# Refining a nanobody against a nickel-type superoxide dismutase maturation protease

The target is the nickel-type superoxide dismutase maturation protease of an Anaerolineales bacterium.

Target sequence: MKTARWLFPPLLVVFLLFMWGGWHKRELVLWAVGRRRRFRVVENSMLPTFREGDEVLVAVGEKRPFSPGDIVIAQHPLKEIKLIKRVDRVLADGRLFLLGDNPAESSDSRAFGPVVQQMIIGRVTGKF

Starting nanobody, numbered sequentially rather than by an antibody scheme: EVQLVESGGGLVQAGGSLRLSCVASGIILRGRILAWYRQPPGNERDWVATIYGSKTLYADSVKGRFTVSRDNAKNTLYLQMNSLEPEDTATYYCWDERKQIWGQGTLVTVSS

Modelled complex:
Amino acid sequence: MKTARWLFPPLLVVFLLFMWGGWHKRELVLWAVGRRRRFRVVENSMLPTFREGDEVLVAVGEKRPFSPGDIVIAQHPLKEIKLIKRVDRVLADGRLFLLGDNPAESSDSRAFGPVVQQMIIGRVTGKF
Amino acid sequence: EVQLVESGGGLVQAGGSLRLSCVASGIILRGRILAWYRQPPGNERDWVATIYGSKTLYADSVKGRFTVSRDNAKNTLYLQMNSLEPEDTATYYCWDERKQIWGQGTLVTVSS
């Protein structure tokens, strides 16, 4: 009598690891060469997307323009603190209107208007 | 109870001036980010101006014509509006960032 075996195809496993590892390898290399910075979220303005204590990877030094939906780290225009916000829209002159995902706890462009691109430190690319 | 009460609105001819006041009670305005907004008839509230300490920011549509200021002794926020245009017609609101509260608004109508 022949016994049936369940085989997990190693090519499928290798392919799944390749798909996962490709993105993770790229992010690790970019972090190692200084193209990524790690930031900790210290507020709840991006709930439920980010919670206080979450850590995010941020692409720094990018030259391409930001788009609506991007999440950015920006210098506050009035205080010596950094913000994490979502780009709601890009104005014709290239300024960004920033909003938090949690309107009840967000101080954003509703309070200080759009920000110049020079105030953007970088774009959030992932969360740990 | 924390309240913001706007006043000084009214009817004014194009090219004219008005000064709006926002008197606060239950909070001290010094050291806060404070803003003016406006809501044109049938439209959403739009940001107009912000003050924090000596720093001020203005929407492009009002820069050069409007001046935001604060009198800490009177616990009052002001908006000086000059060279008014019919497009400035709106209900004007003051806003406190820390408490995220609004006043009741004051109507400004600019006739052509």
């Amino acid at each position: 009598m022949k016994t049936a075996r369940w085989l997990f195809p190693p090519l499928l496993v290798v392919f799944l690891l390749f798909m996962w590892g490709g993105w993770h390898k790229r992010e690790l290399v970019l972090w190692a060469v200084g193209r990524r910075r790690r930031f900790r979220v210290v507020e709840n303005s991006m709930l439920p997307t980010f919670r206080e204590g979450d850590e995010v990877l941020v692409a720094v030094g990018e030259k391409r323009p930001f788009s609506p939906g991007d999440i950015v780290i920006a210098q506050h225009p009035l205080k010596e603190i950094k913000l994490i916000k979502r780009v709601d829209r890009v104005l014709a002159d290239g300024r960004l209107f920033l909003l938090g995902d949690n309107p009840a706890e967000s101080s954003d462009s509703r309070a200080f208007g759009p920000v110049v691109q020079q105030m953007i430190i970088g774009r959030v690319t992932g969360k740990f | 109870e924390v309240q913001l009460v706007e006043s000084g609105g009214g009817l004014v001819q194009a090219g004219g001036s008005l000064r709006l006041s926002c008197v606060a009670s239950g909070i001290i305005l010094r050291g806060r980010i404070l803003a003016w907004y406006r809501q044109p008839p049938g439209n959403e509230r739009d940001w107009v101006a912000t003050i924090y300490g000596s720093k001020t920011l203005y929407a492009d549509s009002v820069k050069g014509r409007f001046t935001v200021s604060r009198d800490n002794a009177k616990n009052t926020l002001y908006l000086q509006m000059n060279s008014l245009e019919p497009e400035d017609t709106a209900t004007y609101y003051c806003w406190d960032e820390r408490k995220q509260i609004w006043g009741q608004g004051t109507l400004v109508t600019v006739s052509s």

All structures and binding effects here come from computation, not measurement.

## Step 1: Leu57Val and Tyr58Arg

The starting design is our first template, meaning the best design so far. In its CDR2, Leu57 rests against the target's Leu78 and Phe112, while Tyr58 has no lasting contact. With Leu57Val and Tyr58Arg present, the predicted hold on the target stays about the same, and we keep the template.

Val57 reaches the same partners and Arg58 finds none. Around the target's Leu78, the binder gains a contact from Thr50 but loses Ile33's contact and Lys55's backbone hydrogen bond. A smaller aliphatic side chain seems adequate at position 57.

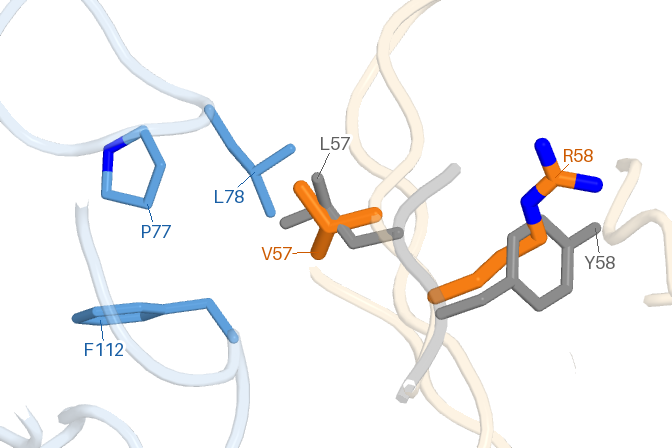
Leu57Val and Tyr58Arg with target Pro77, Leu78 and Phe112, showing old side chains in gray, new ones in orange and target residues in blue. Dashes in these pictures mark polar contacts in a single prediction; the text follows the consensus of the predictions, so the two can differ.

## Step 2: Arg30Lys and Glu97Asp

Arg30 in CDR1 has no stable partner, while Glu97 in CDR3 touches and hydrogen-bonds to the target's Ser107. The computed effect of Arg30Lys with Glu97Asp is favorable, and this variant becomes the template.

Asp97 keeps both interactions and also meets the target's Ala111, from which the binder's Trp95 withdraws. Lys30 remains unengaged. The shorter acid is the likelier cause, though this step cannot separate the replacements.

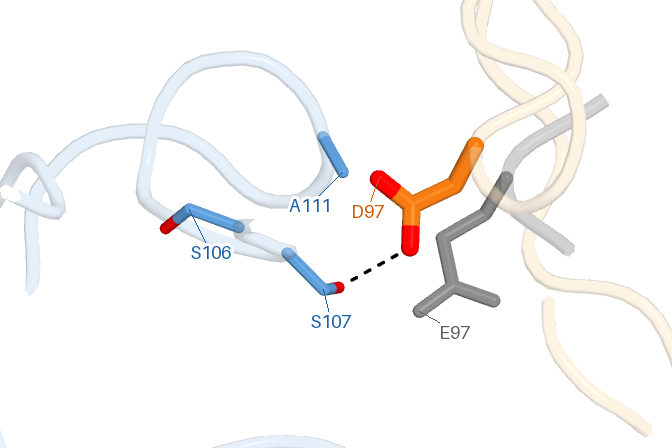
Glu97Asp with target Ser106, Ser107 and Ala111.

## Step 3: Trp95Tyr

Trp95 in CDR3 now only grazes the target's Arg110 and Ala111. Modelled binding by the Trp95Tyr variant surpasses that of the template, so we carry it forward.

Tyr95 settles against Ala111, as does the binder's Ile33. The binder's Gln100 adds a hydrogen bond to the backbone of target Pro103 and a contact with Ala104. The smaller ring may let the surrounding surfaces fit more closely.

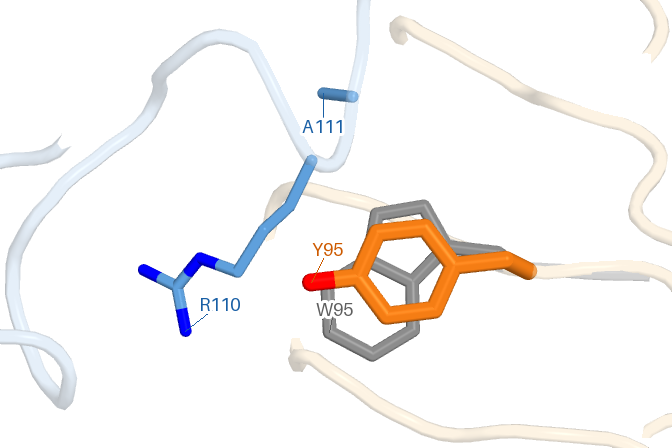
Trp95Tyr with target Arg110 and Ala111.

## Step 4: Ile33Ser and Thr50Val

Ile33 in CDR1 lies against the target's Leu78, Lys79 and Ala111. Thr50 in CDR2 hydrogen-bonds to the backbone of target Ala111 and touches Phe112. Versus the template, the variant with Ile33Ser and Thr50Val is predicted to be much the weaker binder, and we set it aside.

No reliable bound arrangement emerges. Serine gives up nonpolar surface and valine puts a methyl where a hydroxyl was, so either could be responsible.

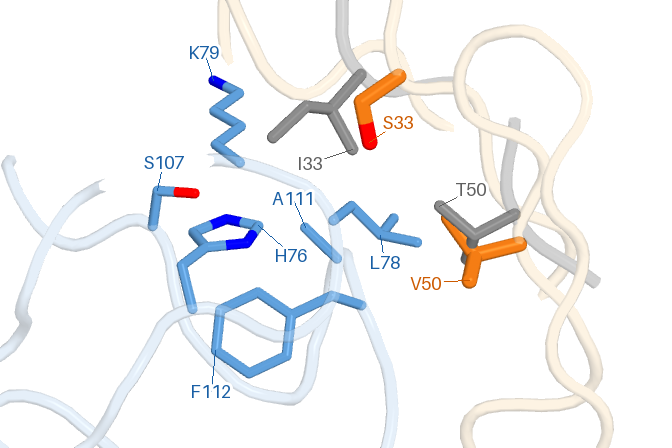
Ile33Ser and Thr50Val with target Leu78, Lys79, Ala111 and Phe112.

## Step 5: Thr50Leu and Tyr52Glu

Thr50 sits by the target's Ala111 and Phe112, and its CDR2 neighbor Tyr52 covers the target's Leu78 and Lys79. If we introduce Thr50Leu and Tyr52Glu, we expect far looser binding. The template stands.

Leu50 touches target Leu78, Ala111 and Phe112, and Glu52 forms a salt bridge with Lys79. However, the binder's Ile33 loses Leu78 and Ala111. Added bulk at 50, the missing ring at 52, or both may outweigh the new contacts.

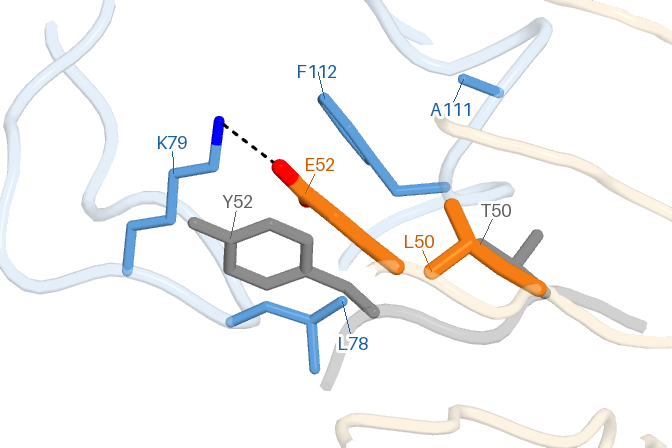
Thr50Leu and Tyr52Glu with target Leu78, Lys79, Ala111 and Phe112.

## Step 6: Asp97Asn

Asp97 hydrogen-bonds to the target's Ser107 and touches Ala111. In predicted binding, the Asp97Asn variant is severely impaired, so aspartate stays.

The variant cannot be placed on the target with confidence. Asparagine is nearly the same size, which suggests that the charge or hydrogen-bonding pattern of the carboxylate matters.

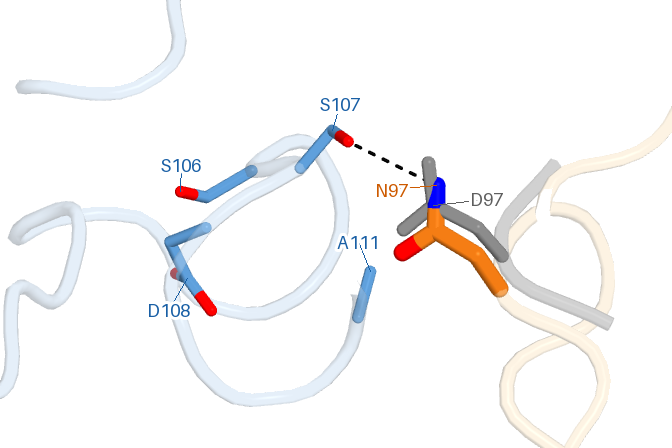
Asp97Asn with target Ser106, Ser107, Asp108 and Ala111.

## Step 7: Leu57Phe

Leu57 nestles among the target's Pro77, Leu78 and Phe112. With Leu57Phe present, the modelled hold loosens greatly, and we keep leucine.

There is no dependable complex to inspect. The patch is nonpolar, but a broad, rigid ring probably fits it poorly.

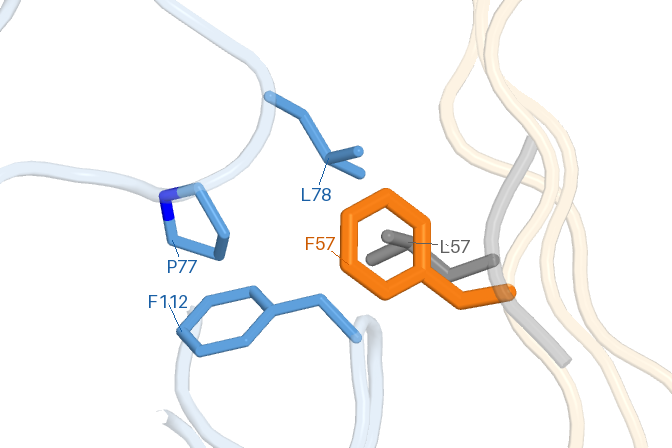
Leu57Phe with target Pro77, Leu78 and Phe112.

## Step 8: Ala35Trp

Ala35 in CDR1 just brushes the target's Ala111. The computed effect of Ala35Trp is strongly unfavorable, and the replacement is dropped.

No convincing binding geometry is found. Light contact need not mean spare room, and tryptophan probably collides with the target around Ala111.

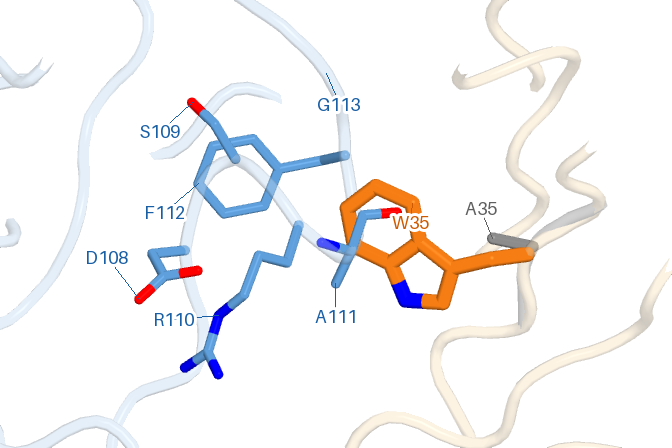
Ala35Trp laid onto the template's pose, with target residues Asp108 through Gly113.

## Step 9: Asp97Glu

Asp97Glu restores the original residue where aspartate meets the target's Ser107 and Ala111. Predicted binding by this variant trails that of the template, which we retain.

Glu97 keeps the same partners and hydrogen bond, but the binder's Ile33 loses Ala111. The extra methylene may nudge the surfaces apart. Since Lys30 is present in both designs, this comparison isolates a benefit of aspartate.

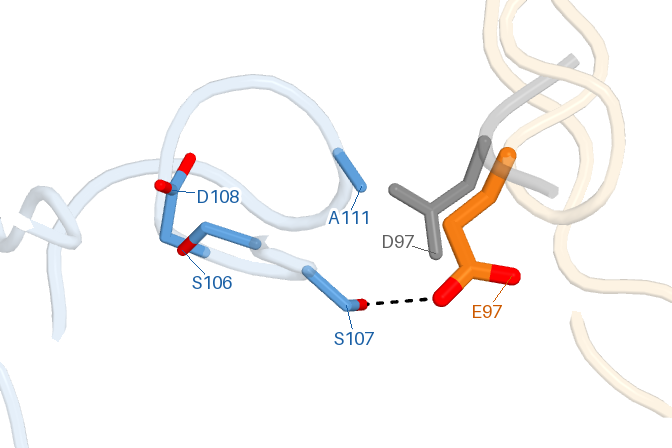
Asp97Glu with target Ser106, Ser107, Asp108 and Ala111.

## Step 10: Ile33Phe

Ile33 spans the target's Leu78, Lys79 and Ala111. Versus the template, the Ile33Phe variant is expected to be a far weaker binder, so isoleucine remains.

Phe33 touches His76, Leu78 and Lys79 in the target's loop but misses Ala111 in its helix. Isoleucine's compact, branched shape may be better at joining the two regions.

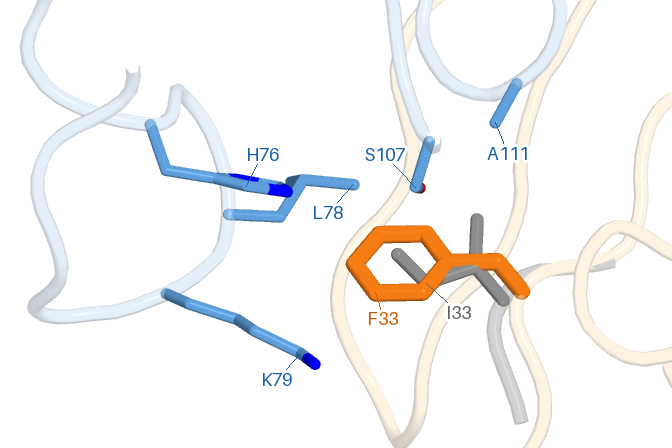
Ile33Phe with target His76, Leu78, Lys79 and Ala111.

## Step 11: Thr50Asn

Thr50 hydrogen-bonds to the target backbone at Ala111 and leans on Phe112. If we introduce Thr50Asn, the prediction is much looser binding, and we leave the template alone.

The variant's placement is uncertain. Asparagine can also form hydrogen bonds, but its larger amide may not fit here.

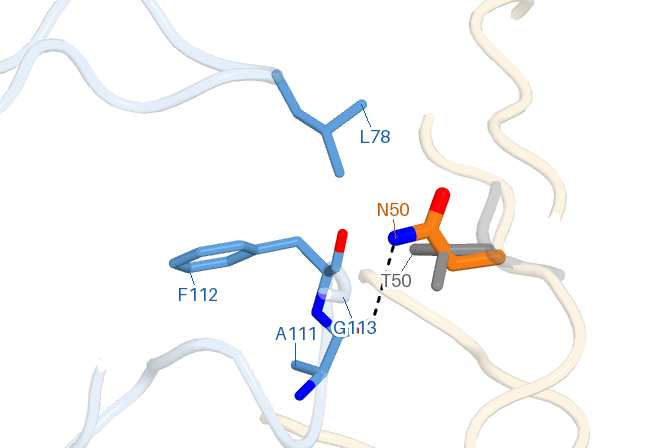
Thr50Asn with target Leu78, Ala111, Phe112 and Gly113.

## Step 12: Ile33Trp and Thr50Ile

Ile33 and Thr50 both meet the target's Ala111, among other partners. Binding-wise, the variant with Ile33Trp and Thr50Ile is modelled as heavily impaired, and neither replacement is kept.

No trustworthy pose results. Both side chains grow, so crowding is plausible, but we cannot divide the effect between them.

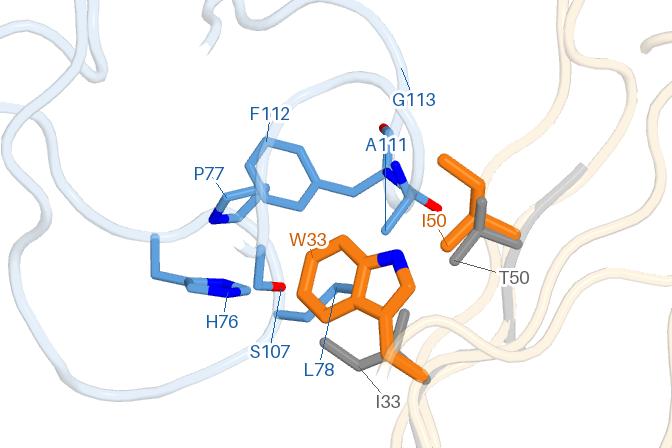
Ile33Trp and Thr50Ile laid onto the template's pose, with target His76, Leu78, Ala111 and Phe112.

## Step 13: Thr50Phe

Thr50Phe puts a ring where threonine meets the target's Ala111 and Phe112. With it present, the predicted hold loosens sharply, and the template is unchanged.

Again the complex is poorly defined. Aromatic rings can pack well together, but there seems to be too little room beside the target's Phe112.

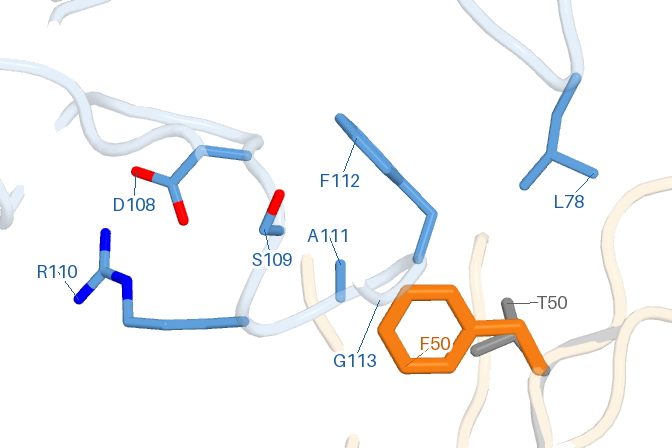
Thr50Phe laid onto the template's pose, with target Leu78 and Asp108 through Gly113.

## Step 14: Thr50Ala

Thr50Ala trims the side chain that touches target Phe112 and hydrogen-bonds to the Ala111 backbone. Its computed effect is favorable, and the variant becomes the template.

Ala50 only skims the target's Leu78, Ala111 and Phe112, while the binder's framework residue Trp47 now hydrogen-bonds to the Ala111 backbone. Target Leu78 loses its contact with Ile33 and its backbone bond to Lys55. Given how the larger replacements fare, relief of crowding is a reasonable inference: small size seems worth more here than threonine's hydrogen bond.

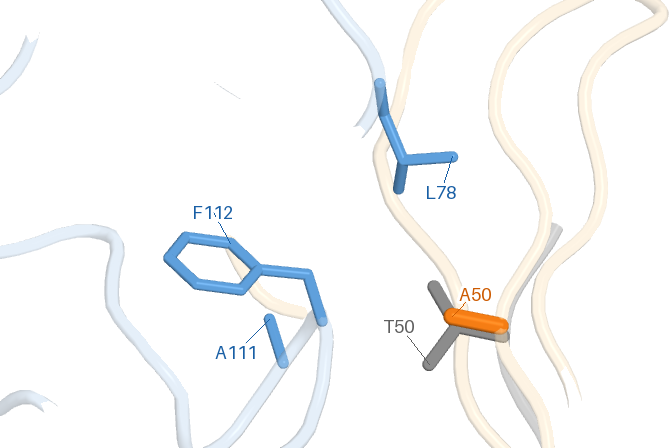
Thr50Ala with target Leu78, Ala111 and Phe112.

## Step 15: Lys55Thr and Tyr95Leu

Lys55 in CDR2 lies along the target's Leu78 and forms a salt bridge with Glu80, while Tyr95 rests on target Ala111. With Lys55Thr and Tyr95Leu, modelled binding falls far behind that of the template, so we discard both.

Thr55 keeps Leu78 but lacks the salt bridge, and Leu95 merely grazes target Arg110. The binder's Gln100 loses target Pro103, Ala104 and Ser106. New contacts from the binder's Ile33 and Ala35 apparently cannot compensate, and either replacement may contribute to the loss.

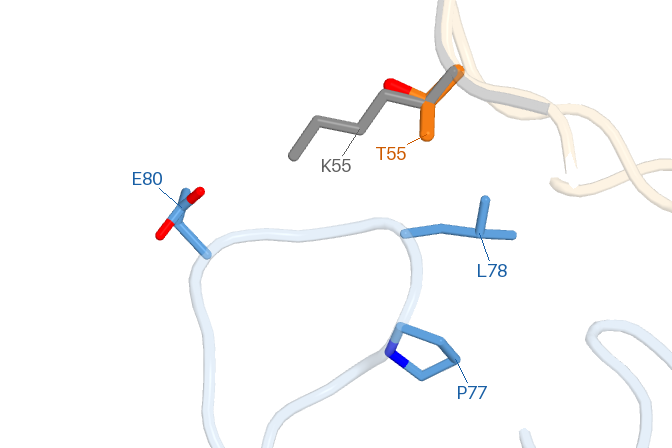
Lys55Thr with target Pro77, Leu78 and Glu80.

## Step 16: Tyr58Trp

The binder's Tyr58 hardly reaches the target's Arg95. Versus the template, the Tyr58Trp variant is predicted to be about as good a binder, and tyrosine stays.

Trp58 makes the same glancing contact, suggesting that this position lies at the edge of the interface.

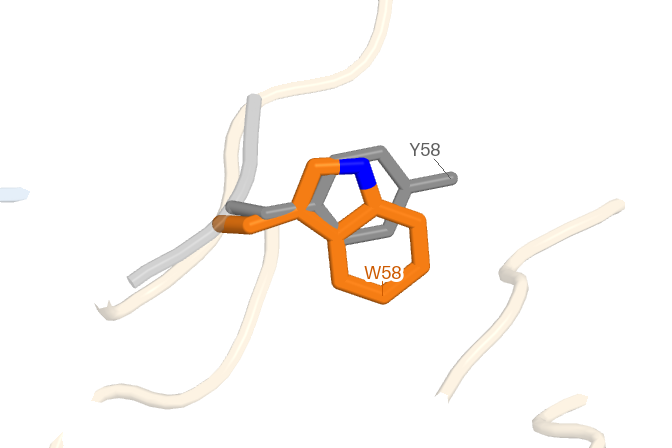
Tyr58Trp, with no target residue close enough to draw.

## Step 17: Tyr95His

The binder's Tyr95 sits against the target's Ala111. If we introduce Tyr95His, we expect much looser binding, so it is not adopted.

His95 has no persistent contact, and the binder's Gln100 loses target Pro103 and Ala104, the partners it gains in step 3. Tyrosine seems to have the size and shape to reach Ala111 while supporting the rest of CDR3.

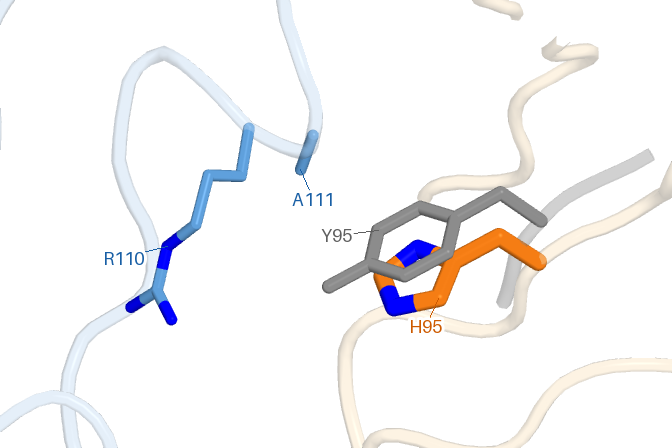
Tyr95His with target Arg110 and Ala111.

## Step 18: Tyr58Glu

Tyr58Glu places an acid where tyrosine brushes the target's Arg95. In predicted binding, the variant is essentially unchanged, and the template stands.

Glu58 forms no stable contact despite its opposite charge. Position 58 appears to contribute little.

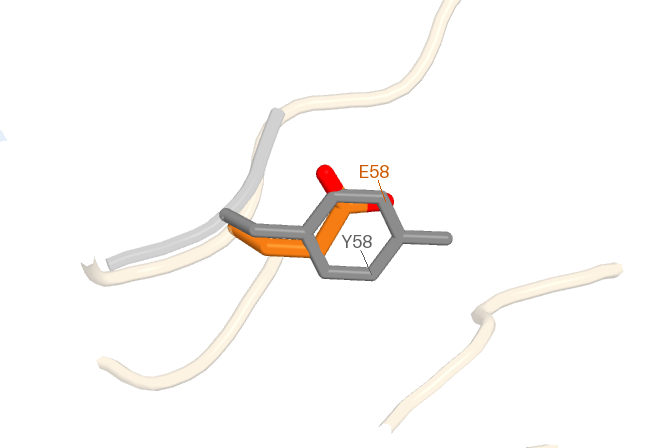
Tyr58Glu, with no target residue near enough to show.

## Step 19: Leu57Ile

Leu57 contacts the target's Pro77, Leu78 and Phe112. Provided Leu57Ile is the only change, the predicted hold stays about level, and we keep leucine.

Ile57 meets the same residues. The patch seems to accept different aliphatic shapes more readily than a phenyl ring.

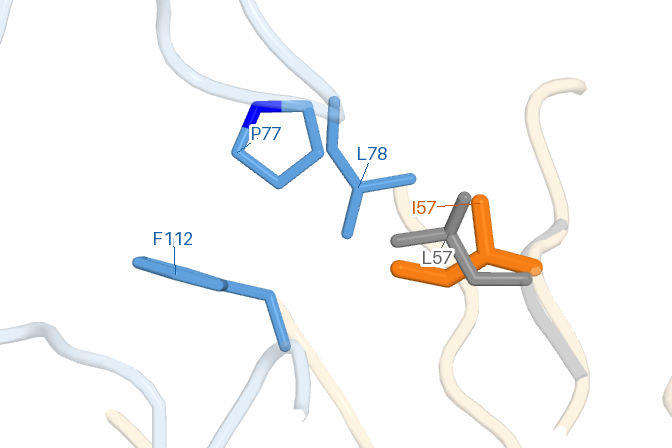
Leu57Ile with target Pro77, Leu78 and Phe112.

## What this target wants from a binder

The best design is the template from step 14, carrying Arg30Lys, Thr50Ala, Trp95Tyr and Glu97Asp. It is predicted to bind far better than the start, with a confidently modelled interface.

Final sequence: EVQLVESGGGLVQAGGSLRLSCVASGIILKGRILAWYRQPPGNERDWVAAIYGSKTLYADSVKGRFTVSRDNAKNTLYLQMNSLEPEDTATYYCYDDRKQIWGQGTLVTVSS

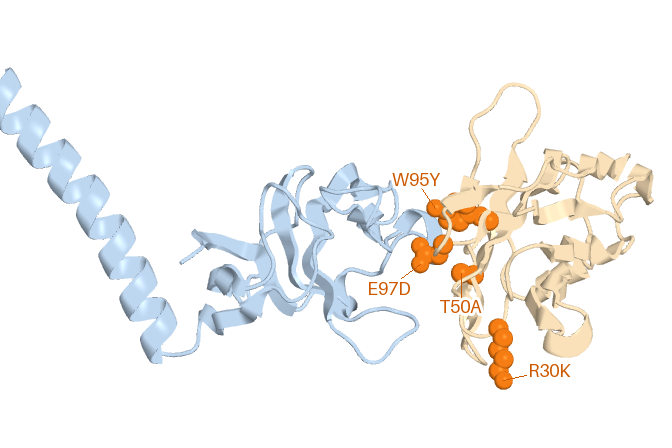
The final complex, with the target in pale blue, the binder in pale orange and side chains that differ from the start as orange spheres.

The predictions favor a binder that fits closely around the target's Ala111 and Phe112 while covering its Leu78 loop. On the binder, they favor compact, nonpolar isoleucine at 33, small alanines at 35 and 50, an aliphatic residue at 57, tyrosine at 95, and the short acid aspartate at 97, facing target Ser107. Position 58 tolerates varied chemistry, and Lys30 has no demonstrated role.

The modelled interface also uses binder Tyr37 against target Arg110, Trp47 against Ala111 through Pro114, Asp60 against Arg95, and Gln100 against Pro103, Ala104 and Ser106. None of these positions is varied. The binder's Tyr52 and Lys55 cover the target's Leu78 through Glu80, but they change only alongside other replacements, so their separate worth is unknown.

The predictions disfavor aromatic bulk at binder positions 33, 35, 50 and 57, asparagine at 50, histidine or tryptophan at 95, and a longer or uncharged substitute for Asp97. Near the target's Ala111, they favor leaving room for neighboring residues to make contact over enlarging any one side chain.